The surface this nanobody covers on Holliday junction resolvase spans several strands, their neighboring helices and loops, and the C-terminal tail. It mixes aromatic and aliphatic side chains with many acidic ones.

Target sequence: MSNKKIGNDFESEFCEILSKNGFWVHNLAQNQTGQPADVIAVRDGGSFLIDCKVCSTGRFQLKRIEENQQLAMQHWLDMGNDEAWFALKVNDEILMIPYRRLLYAKERQSILNIDEIYERGVLLEDWVDNDY

Starting nanobody: QVQLQESGGGLVQPGGSLRLSCTASESDIYFSGWGWYRQISGKERELVARIKSLGRRTDYSDSVKGRFTITRDNTKNTVYLQMNSLKRGDTAVYYCNAGYWVYVRKYEIWGQGTQVTVSS

Predicted starting complex, target first:
Amino acid sequence: MSNKKIGNDFESEFCEILSKNGFWVHNLAQNQTGQPADVIAVRDGGSFLIDCKVCSTGRFQLKRIEENQQLAMQHWLDMGNDEAWFALKVNDEILMIPYRRLLYAKERQSILNIDEIYERGVLLEDWVDNDY
Amino acid sequence: QVQLQESGGGLVQPGGSLRLSCTASESDIYFSGWGWYRQISGKERELVARIKSLGRRTDYSDSVKGRFTITRDNTKNTVYLQMNSLKRGDTAVYYCNAGYWVYVRKYEIWGQGTQVTVSS
Repeated sequence: MSNKKIGNDFESEFCEILSKNGFWVHNLAQNQTGQPADVIAVRDGGSFLIDCKVCSTGRFQLKRIEENQQLAMQHWLDMGNDEAWFALKVNDEILMIPYRRLLYAKERQSILNIDEIYERGVLLEDWVDNDY
Repeated sequence: QVQLQESGGGLVQPGGSLRLSCTASESDIYFSGWGWYRQISGKERELVARIKSLGRRTDYSDSVKGRFTITRDNTKNTVYLQMNSLKRGDTAVYYCNAGYWVYVRKYEIWGQGTQVTVSS
């Protein structure tokens, strides 16, 4: 299975989970204009810009966060939107990591190992519940 | 070590207003939600208001609805409680609370509290 197909399958799966959990969601990954993120979502008056990454090896190379994605997510937040996130698929789980936590890591190292991913992420099931 | 720093408490007359602020000391932690609780002398700590970090859903105790407003600034890791139309019954120590997740574990932290006194 190609990396493009694996990525597209994950993005579709992710959007379905968000939709079932009450998000308005739009999958941008199929658009042809070259976008800096894969998903726009809205719930409870909050706005979310989300990029999806598959981590088949359980290691995440931080160079995969491209500079145009960083600039776009920062611009999104600067325009008064609430949230910018990465959704990482690893070990059959989906972990939500804030854009700023990954940017902080990228400034200090080149790779996150599996333990460092778990340290920074929230399991999607808990993230969508947002029970506080 | 993450710490919450509260400010804005004080003495105010009935009908007056105060604004409480609470700022977290760590900038790289994403908090899942924030809350304000209060402890009236001789009573257990009770919820006043809370706000989720994902979206802007708020929840208020019945005794403060319409008078108090919780807001947050995600870029400053700060939550605010605007308290209007204060009553003597609002006299309490007000505590900031914040929660965050690491994988499947939920963590909670509390501020030291700030005194609000409503007296004529």

Residues are numbered sequentially along each chain, without an antibody scheme. Every structure and binding outcome here is a computational prediction, not a measurement.

At the start, CDR1 rests Tyr30 against target Glu83, Trp85 and Pro98. CDR2 places Leu54 among target Phe48, Trp85 and Trp127, and CDR3 pairs the backbone of Tyr103 with target Gly121 and Leu123. Each variant is built on the best design so far and compared with it.

## Variant 1: Ser53→Gly

As I read the prediction, Ser53→Gly in CDR2 is a gain for binding. Serine only grazes target Asn130, whereas glycine forms a backbone-to-backbone hydrogen bond with it. Losing the side chain probably lets the loop approach the target's tail more closely. The edit is carried forward.

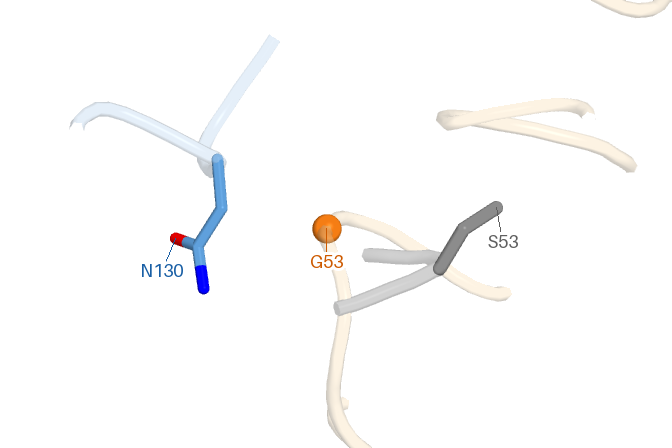
Ser53→Gly beside target Asn130, with the old side chain in gray, the new residue in orange and the target in blue. The close-ups each come from a single predicted structure, whose polar contacts are dashed; the text counts only contacts that most of the models share.

## Variant 2: Ser32→Asp

Ser32→Asp in CDR1 is predicted to reduce affinity sharply. Serine lightly brushes target Asn130 and Tyr132. With aspartate, the nanobody cannot be placed reliably, so there are no new contacts to explain the loss. Ser32 stays.

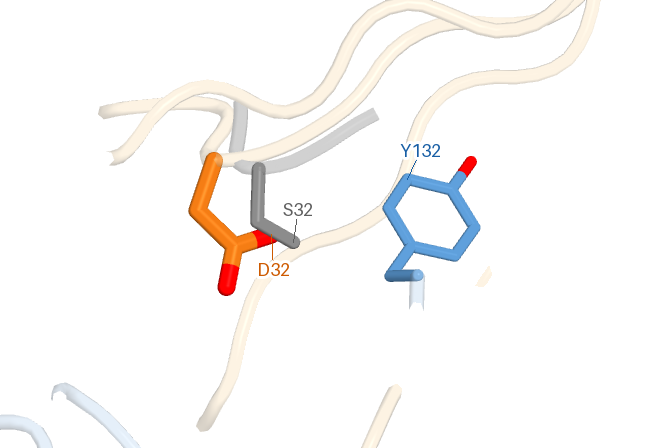
Ser32→Asp, shown with target Tyr132.

## Variant 3: Ser32→Asp and Val102→Tyr

Combine Ser32→Asp with Val102→Tyr in CDR3, and the modelled hold is looser. Asp32 hydrogen-bonds to target Asn130, and Tyr102 adds a hydrogen bond to target Glu119, which valine simply lies against. Nearby, binder Tyr103 gains a hydrogen bond to target Asp115 but loses the one to Glu93. The new bonds may not repay the rearrangement, and the pair is set aside.

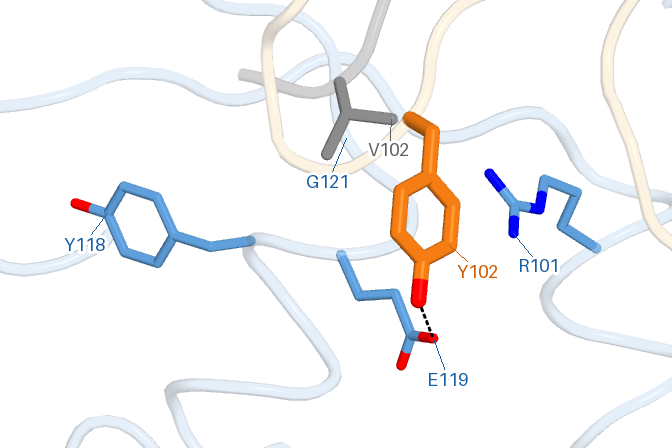
Val102→Tyr, shown with target Arg101, Tyr118, Glu119 and Gly121.

## Variant 4: Val102→Arg

I read Val102→Arg as a large predicted loss for binding. Valine sits against target Glu119, so a positive charge looks attractive here. Yet no dependable complex emerges, which leaves the cause open. Val102 is retained.

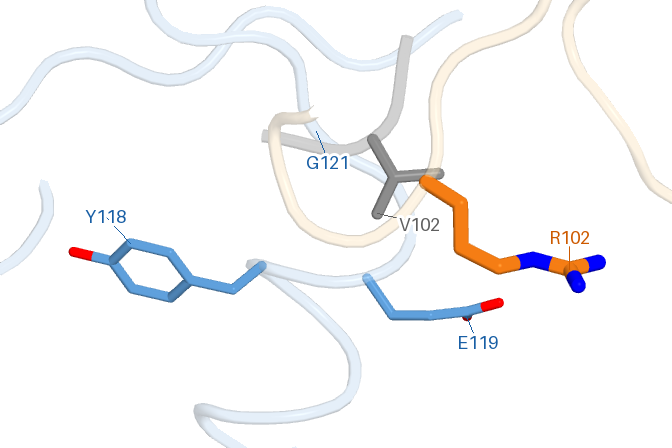
Val102→Arg near target Tyr118, Glu119 and Gly121.

## Variant 5: Leu54→Gly

Compared with the best design so far, Leu54→Gly in CDR2 is expected to reduce affinity. Leucine nestles against target Phe48, Trp85, Trp127 and Asn130, while glycine merely skims target Asp82. The nanobody shifts, and its Arg57 loses a salt bridge to target Asp44. Giving up both hydrophobic packing and a charge pair plausibly explains the loss, and Leu54 stays.

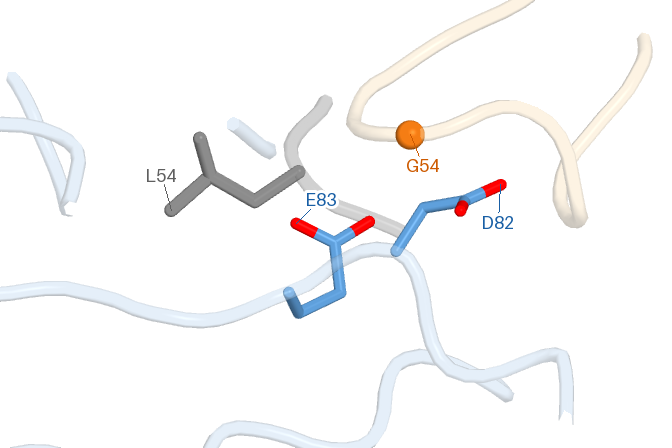
Leu54→Gly near target Asp82 and Glu83, with the old binder laid onto the new pose.

## Variant 6: Gly53→Leu

The edit is Gly53→Leu, and the predicted hold is looser. Leucine reaches target Trp85, but glycine's backbone hydrogen bond to target Asn130 is gone. This suggests that close backbone approach is worth more here than added hydrophobic contact. Gly53 remains.

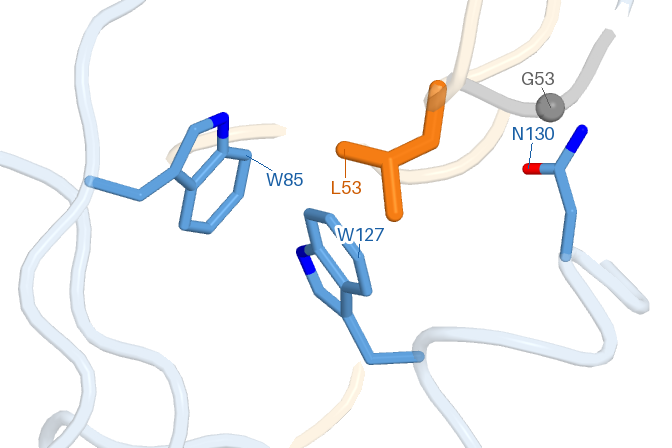
Gly53→Leu with target Trp85, Trp127 and Asn130.

## Variant 7: Tyr103→Met

To my eye, Tyr103→Met in CDR3 is a heavy loss for predicted binding. Tyrosine lies against target Leu95, Tyr118 and Leu123, hydrogen-bonds to Glu93, and pairs its backbone with the target's. Methionine yields no trustworthy placement, perhaps because a flexible chain replaces neither the flat ring nor its hydroxyl. Tyr103 is kept.

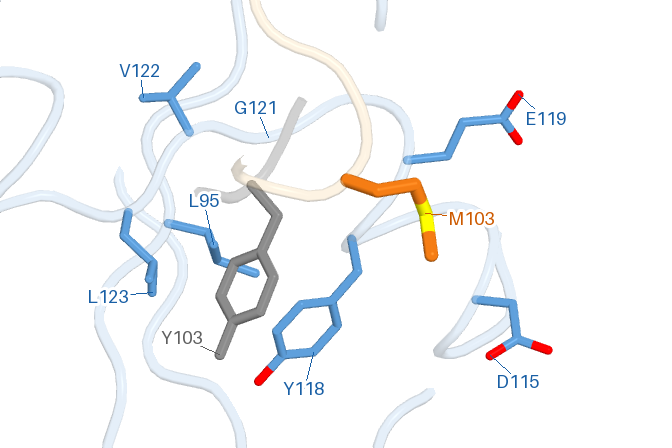
Tyr103→Met among target residues including Leu95, Tyr118, Gly121 and Leu123.

## Variant 8: Leu54→Gly and Arg57→Lys

Together, Leu54→Gly and Arg57→Lys in CDR2 are predicted to enhance affinity. Leucine's hydrophobic contacts disappear again, but Lys57 maintains the salt bridge to target Asp44. Binder Gly53 now bonds to the backbone of target Asp131, binder Arg56 pairs with target Asp82, and binder Tyr30 meets target Tyr132.

Since Leu54→Gly alone is a loss, lysine makes the difference in this setting, possibly by preserving the charge pair as the loop resettles. Its effect alongside Leu54 is untested. Both edits are carried forward.

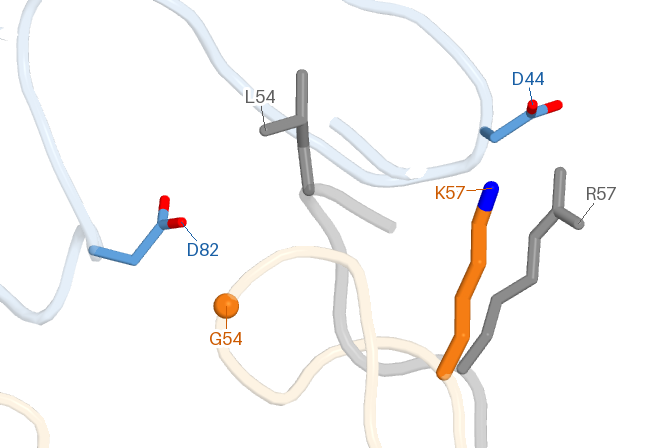
Leu54→Gly and Arg57→Lys with target Asp44 and Asp82, the old binder laid onto the new pose.

## Variant 9: Val102→Arg

Make Val102→Arg on this new background, and the computed hold is looser. Arginine keeps valine's contact with target Glu119 and adds a salt bridge. However, the nanobody shifts, and its Lys52 and Gly53 lose their packing and backbone bond, respectively, with target Asp131. A local gain in CDR3 seems to come at CDR2's expense, and Val102 stays.

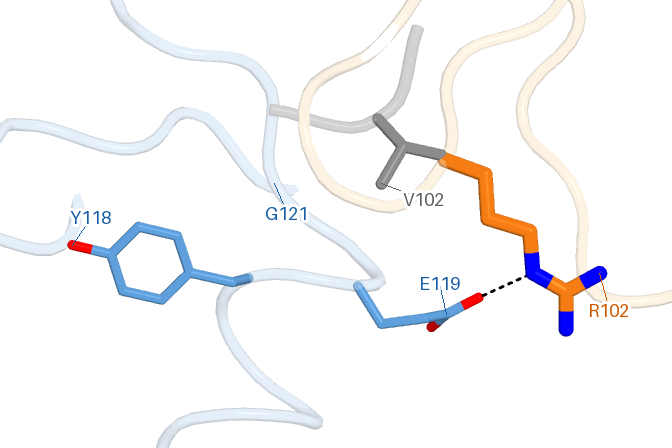
Val102→Arg beside target Tyr118, Glu119 and Gly121.

## Variant 10: Asp28→Glu and Tyr103→Phe

I see Asp28→Glu in CDR1 with Tyr103→Phe as a large predicted loss. Glu28 still touches target Arg101 and Tyr104 but lacks aspartate's salt bridge to Arg101. Phe103 retains the ring contacts and backbone pairing but has no hydroxyl for target Glu93. Binder Arg56 also loses its bridge to target Asp82.

Even conservative edits can remove precise polar contacts, although the cost cannot be divided between these two. Neither is kept.

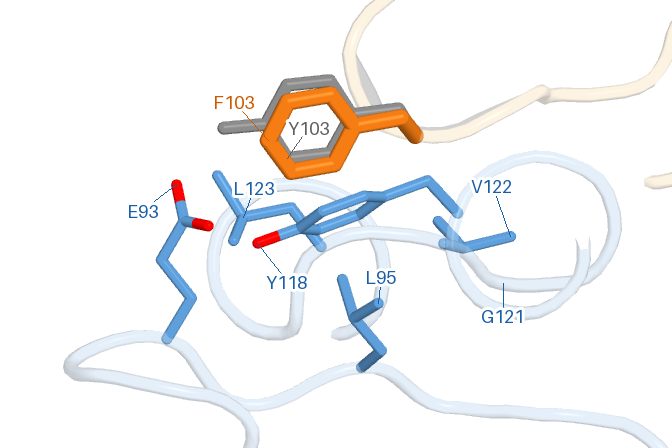
Tyr103→Phe among target residues including Glu93, Leu95, Tyr118 and Leu123.

## Variant 11: Gly53→Ser

Gly53→Ser, a return to the starting residue, is predicted to reduce affinity greatly. Glycine bonds to the backbone of target Asp131, whereas the serine variant finds no reliable position on the target. As with leucine, a side chain here probably hinders backbone pairing. Gly53 stays.

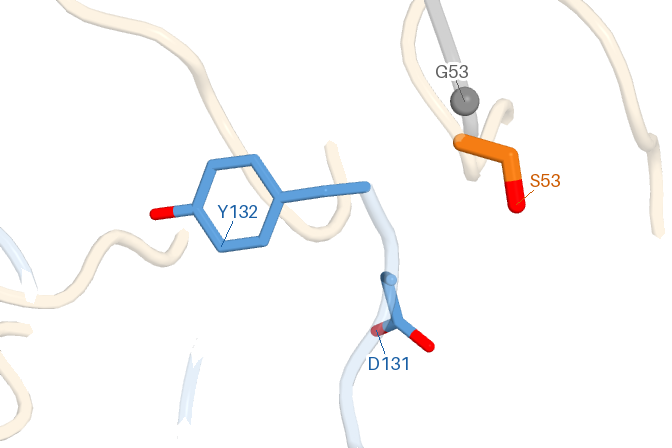
Gly53→Ser near target Asp131 and Tyr132, with the variant laid onto the earlier design's pose.

## Variant 12: Ser32→Asp

The edit is Ser32→Asp again, and the modelled hold is tighter. Aspartate keeps serine's contact with target Tyr132 and adds a hydrogen bond to Asn130. Binder Asp28 gains a salt bridge to target Arg120, although binder Arg56 loses its own to target Asp82.

The same edit is a large loss in variant 2, and only Gly54 and Lys57 distinguish the backgrounds. They may seat the target's tail so that aspartate fits. Asp32 is carried forward.

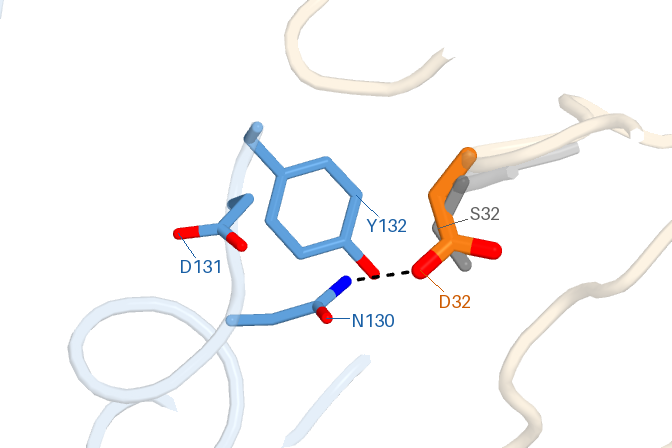
Ser32→Asp with target Asn130, Asp131 and Tyr132.

## Variant 13: Gly54→Pro

On my reading, Gly54→Pro is a severe loss for predicted binding. Glycine hardly meets target Asp82, while proline rests on target Phe48. But binder Gly53 loses its backbone bond to target Asp131, and binder Arg56 leaves target Gly45 and Gly46. Proline's rigid backbone likely distorts the loop, and Gly54 remains.

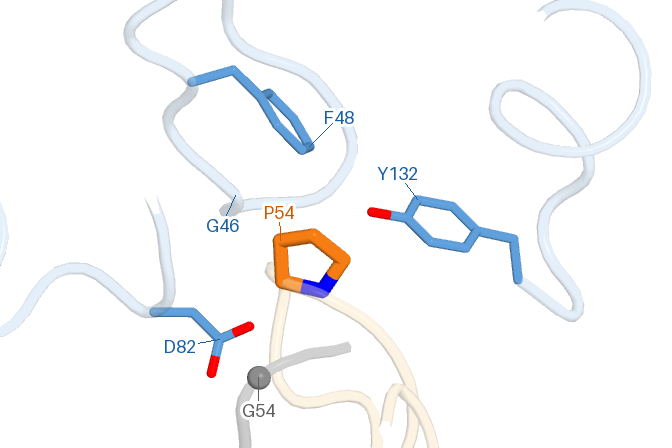
Gly54→Pro with target Gly46, Phe48, Asp82 and Tyr132.

## Variant 14: Gly99→Arg

Gly99→Arg in CDR3 is expected to reduce affinity steeply. Neither residue makes lasting contact with the target, so contacts do not explain this. A bulky side chain at the loop's base might alter its shape. Gly99 is retained.

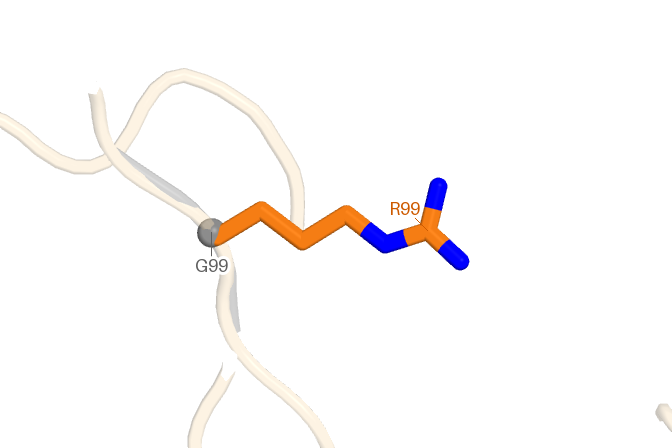
Gly99→Arg, with no target residue close enough to draw.

## Variant 15: Phe31→Val and Tyr107→Ile

Pair Phe31→Val in CDR1 with Tyr107→Ile in CDR3, and the predicted hold is far looser. Neither position steadily touches the target before or after, and a new hydrogen bond from binder Trp101 to target Asn130 offers no explanation. One or both rings may support the loops from within. Both aromatic residues stay.

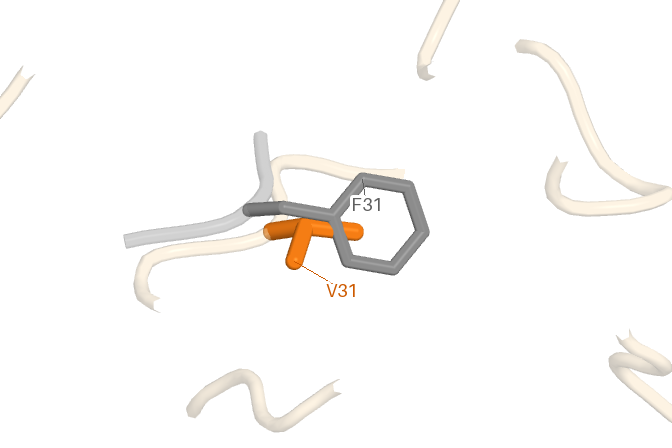
Phe31→Val, with no target residue near enough to show.

## Variant 16: Arg56→Ser and Val104→Lys

I take Arg56→Ser in CDR2 with Val104→Lys in CDR3 to be a predicted loss. Arginine lies along target Gly45 and Gly46 and hydrogen-bonds to the backbone of Tyr132, while the shorter serine makes no lasting contact. Lys104 touches target Leu123 as valine does. The missing arginine contacts are a plausible cause, but neither edit is tested alone. The pair is dropped.

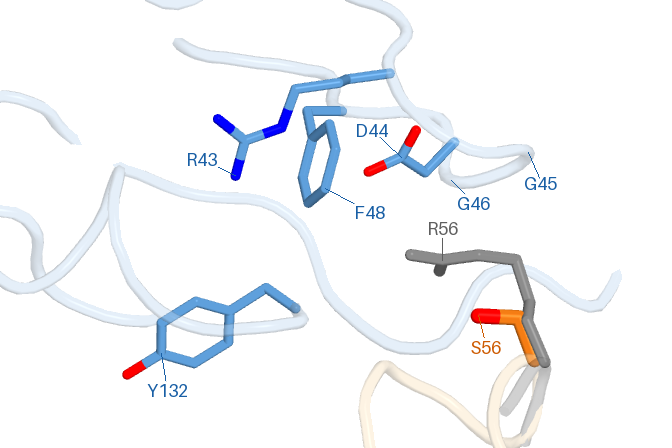
Arg56→Ser near target residues including Gly45, Gly46 and Tyr132.

## Variant 17: Arg56→His and Tyr103→Asp

Arg56→His with Tyr103→Asp is predicted to reduce affinity drastically. No reliable complex is obtained, so any explanation is tentative. Histidine may lack arginine's reach to target Tyr132, and aspartate would replace a ring with a negative charge near target Leu95 and Glu93. Neither edit is adopted.

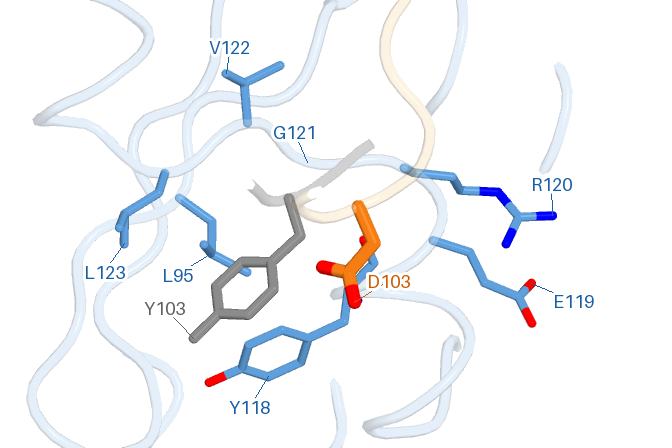
Tyr103→Asp near target Leu95, Tyr118 and Leu123, with the variant laid onto the earlier design's pose.

## What this target wants from a binder

The best design overall is variant 12, carrying Ser32→Asp, Ser53→Gly, Leu54→Gly and Arg57→Lys. It is predicted to bind far better than the start, with a confidently modelled interface.

Final nanobody: QVQLQESGGGLVQPGGSLRLSCTASESDIYFDGWGWYRQISGKERELVARIKGGGRKTDYSDSVKGRFTITRDNTKNTVYLQMNSLKRGDTAVYYCNAGYWVYVRKYEIWGQGTQVTVSS

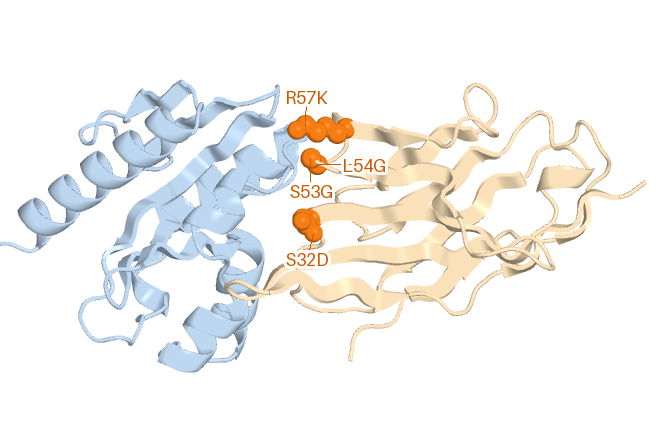
The final complex, with the target in pale blue, the binder in pale orange and side chains that differ from the start as orange spheres.

In CDR3, the predictions favor tyrosine at position 103, with its ring on target Leu95, Tyr118 and Leu123, a hydrogen bond to Glu93, and its backbone paired with Gly121 and Leu123. The binder's hydrophobic Trp101, Val102 and Val104 provide the surrounding packing.

In CDR2, they favor glycines at 53 and 54, the latter together with Lys57, and backbone pairing with the target's tail. Positive side chains meet the acidic surface: binder Lys52 and Lys57 pair with target Asp131, Lys57 also with target Asp44, and framework Arg72 with target Asp82. The binder's long Arg56 reaches the backbone of target Tyr132.

In CDR1, the favored design has aromatic Tyr30 against target Trp85 and Pro98, and the short, acidic Asp28 bridging target Arg101 and Arg120. Binder Asp32 helps only once Gly54 and Lys57 are present.

The predictions argue against serine or leucine at binder position 53, proline at 54, arginine at 99 or 102, replacing Tyr103, and removing the rings at 31 and 107 together. They favor judging each added contact by what happens across the whole interface, since a new bond in one loop can cost an existing one in another.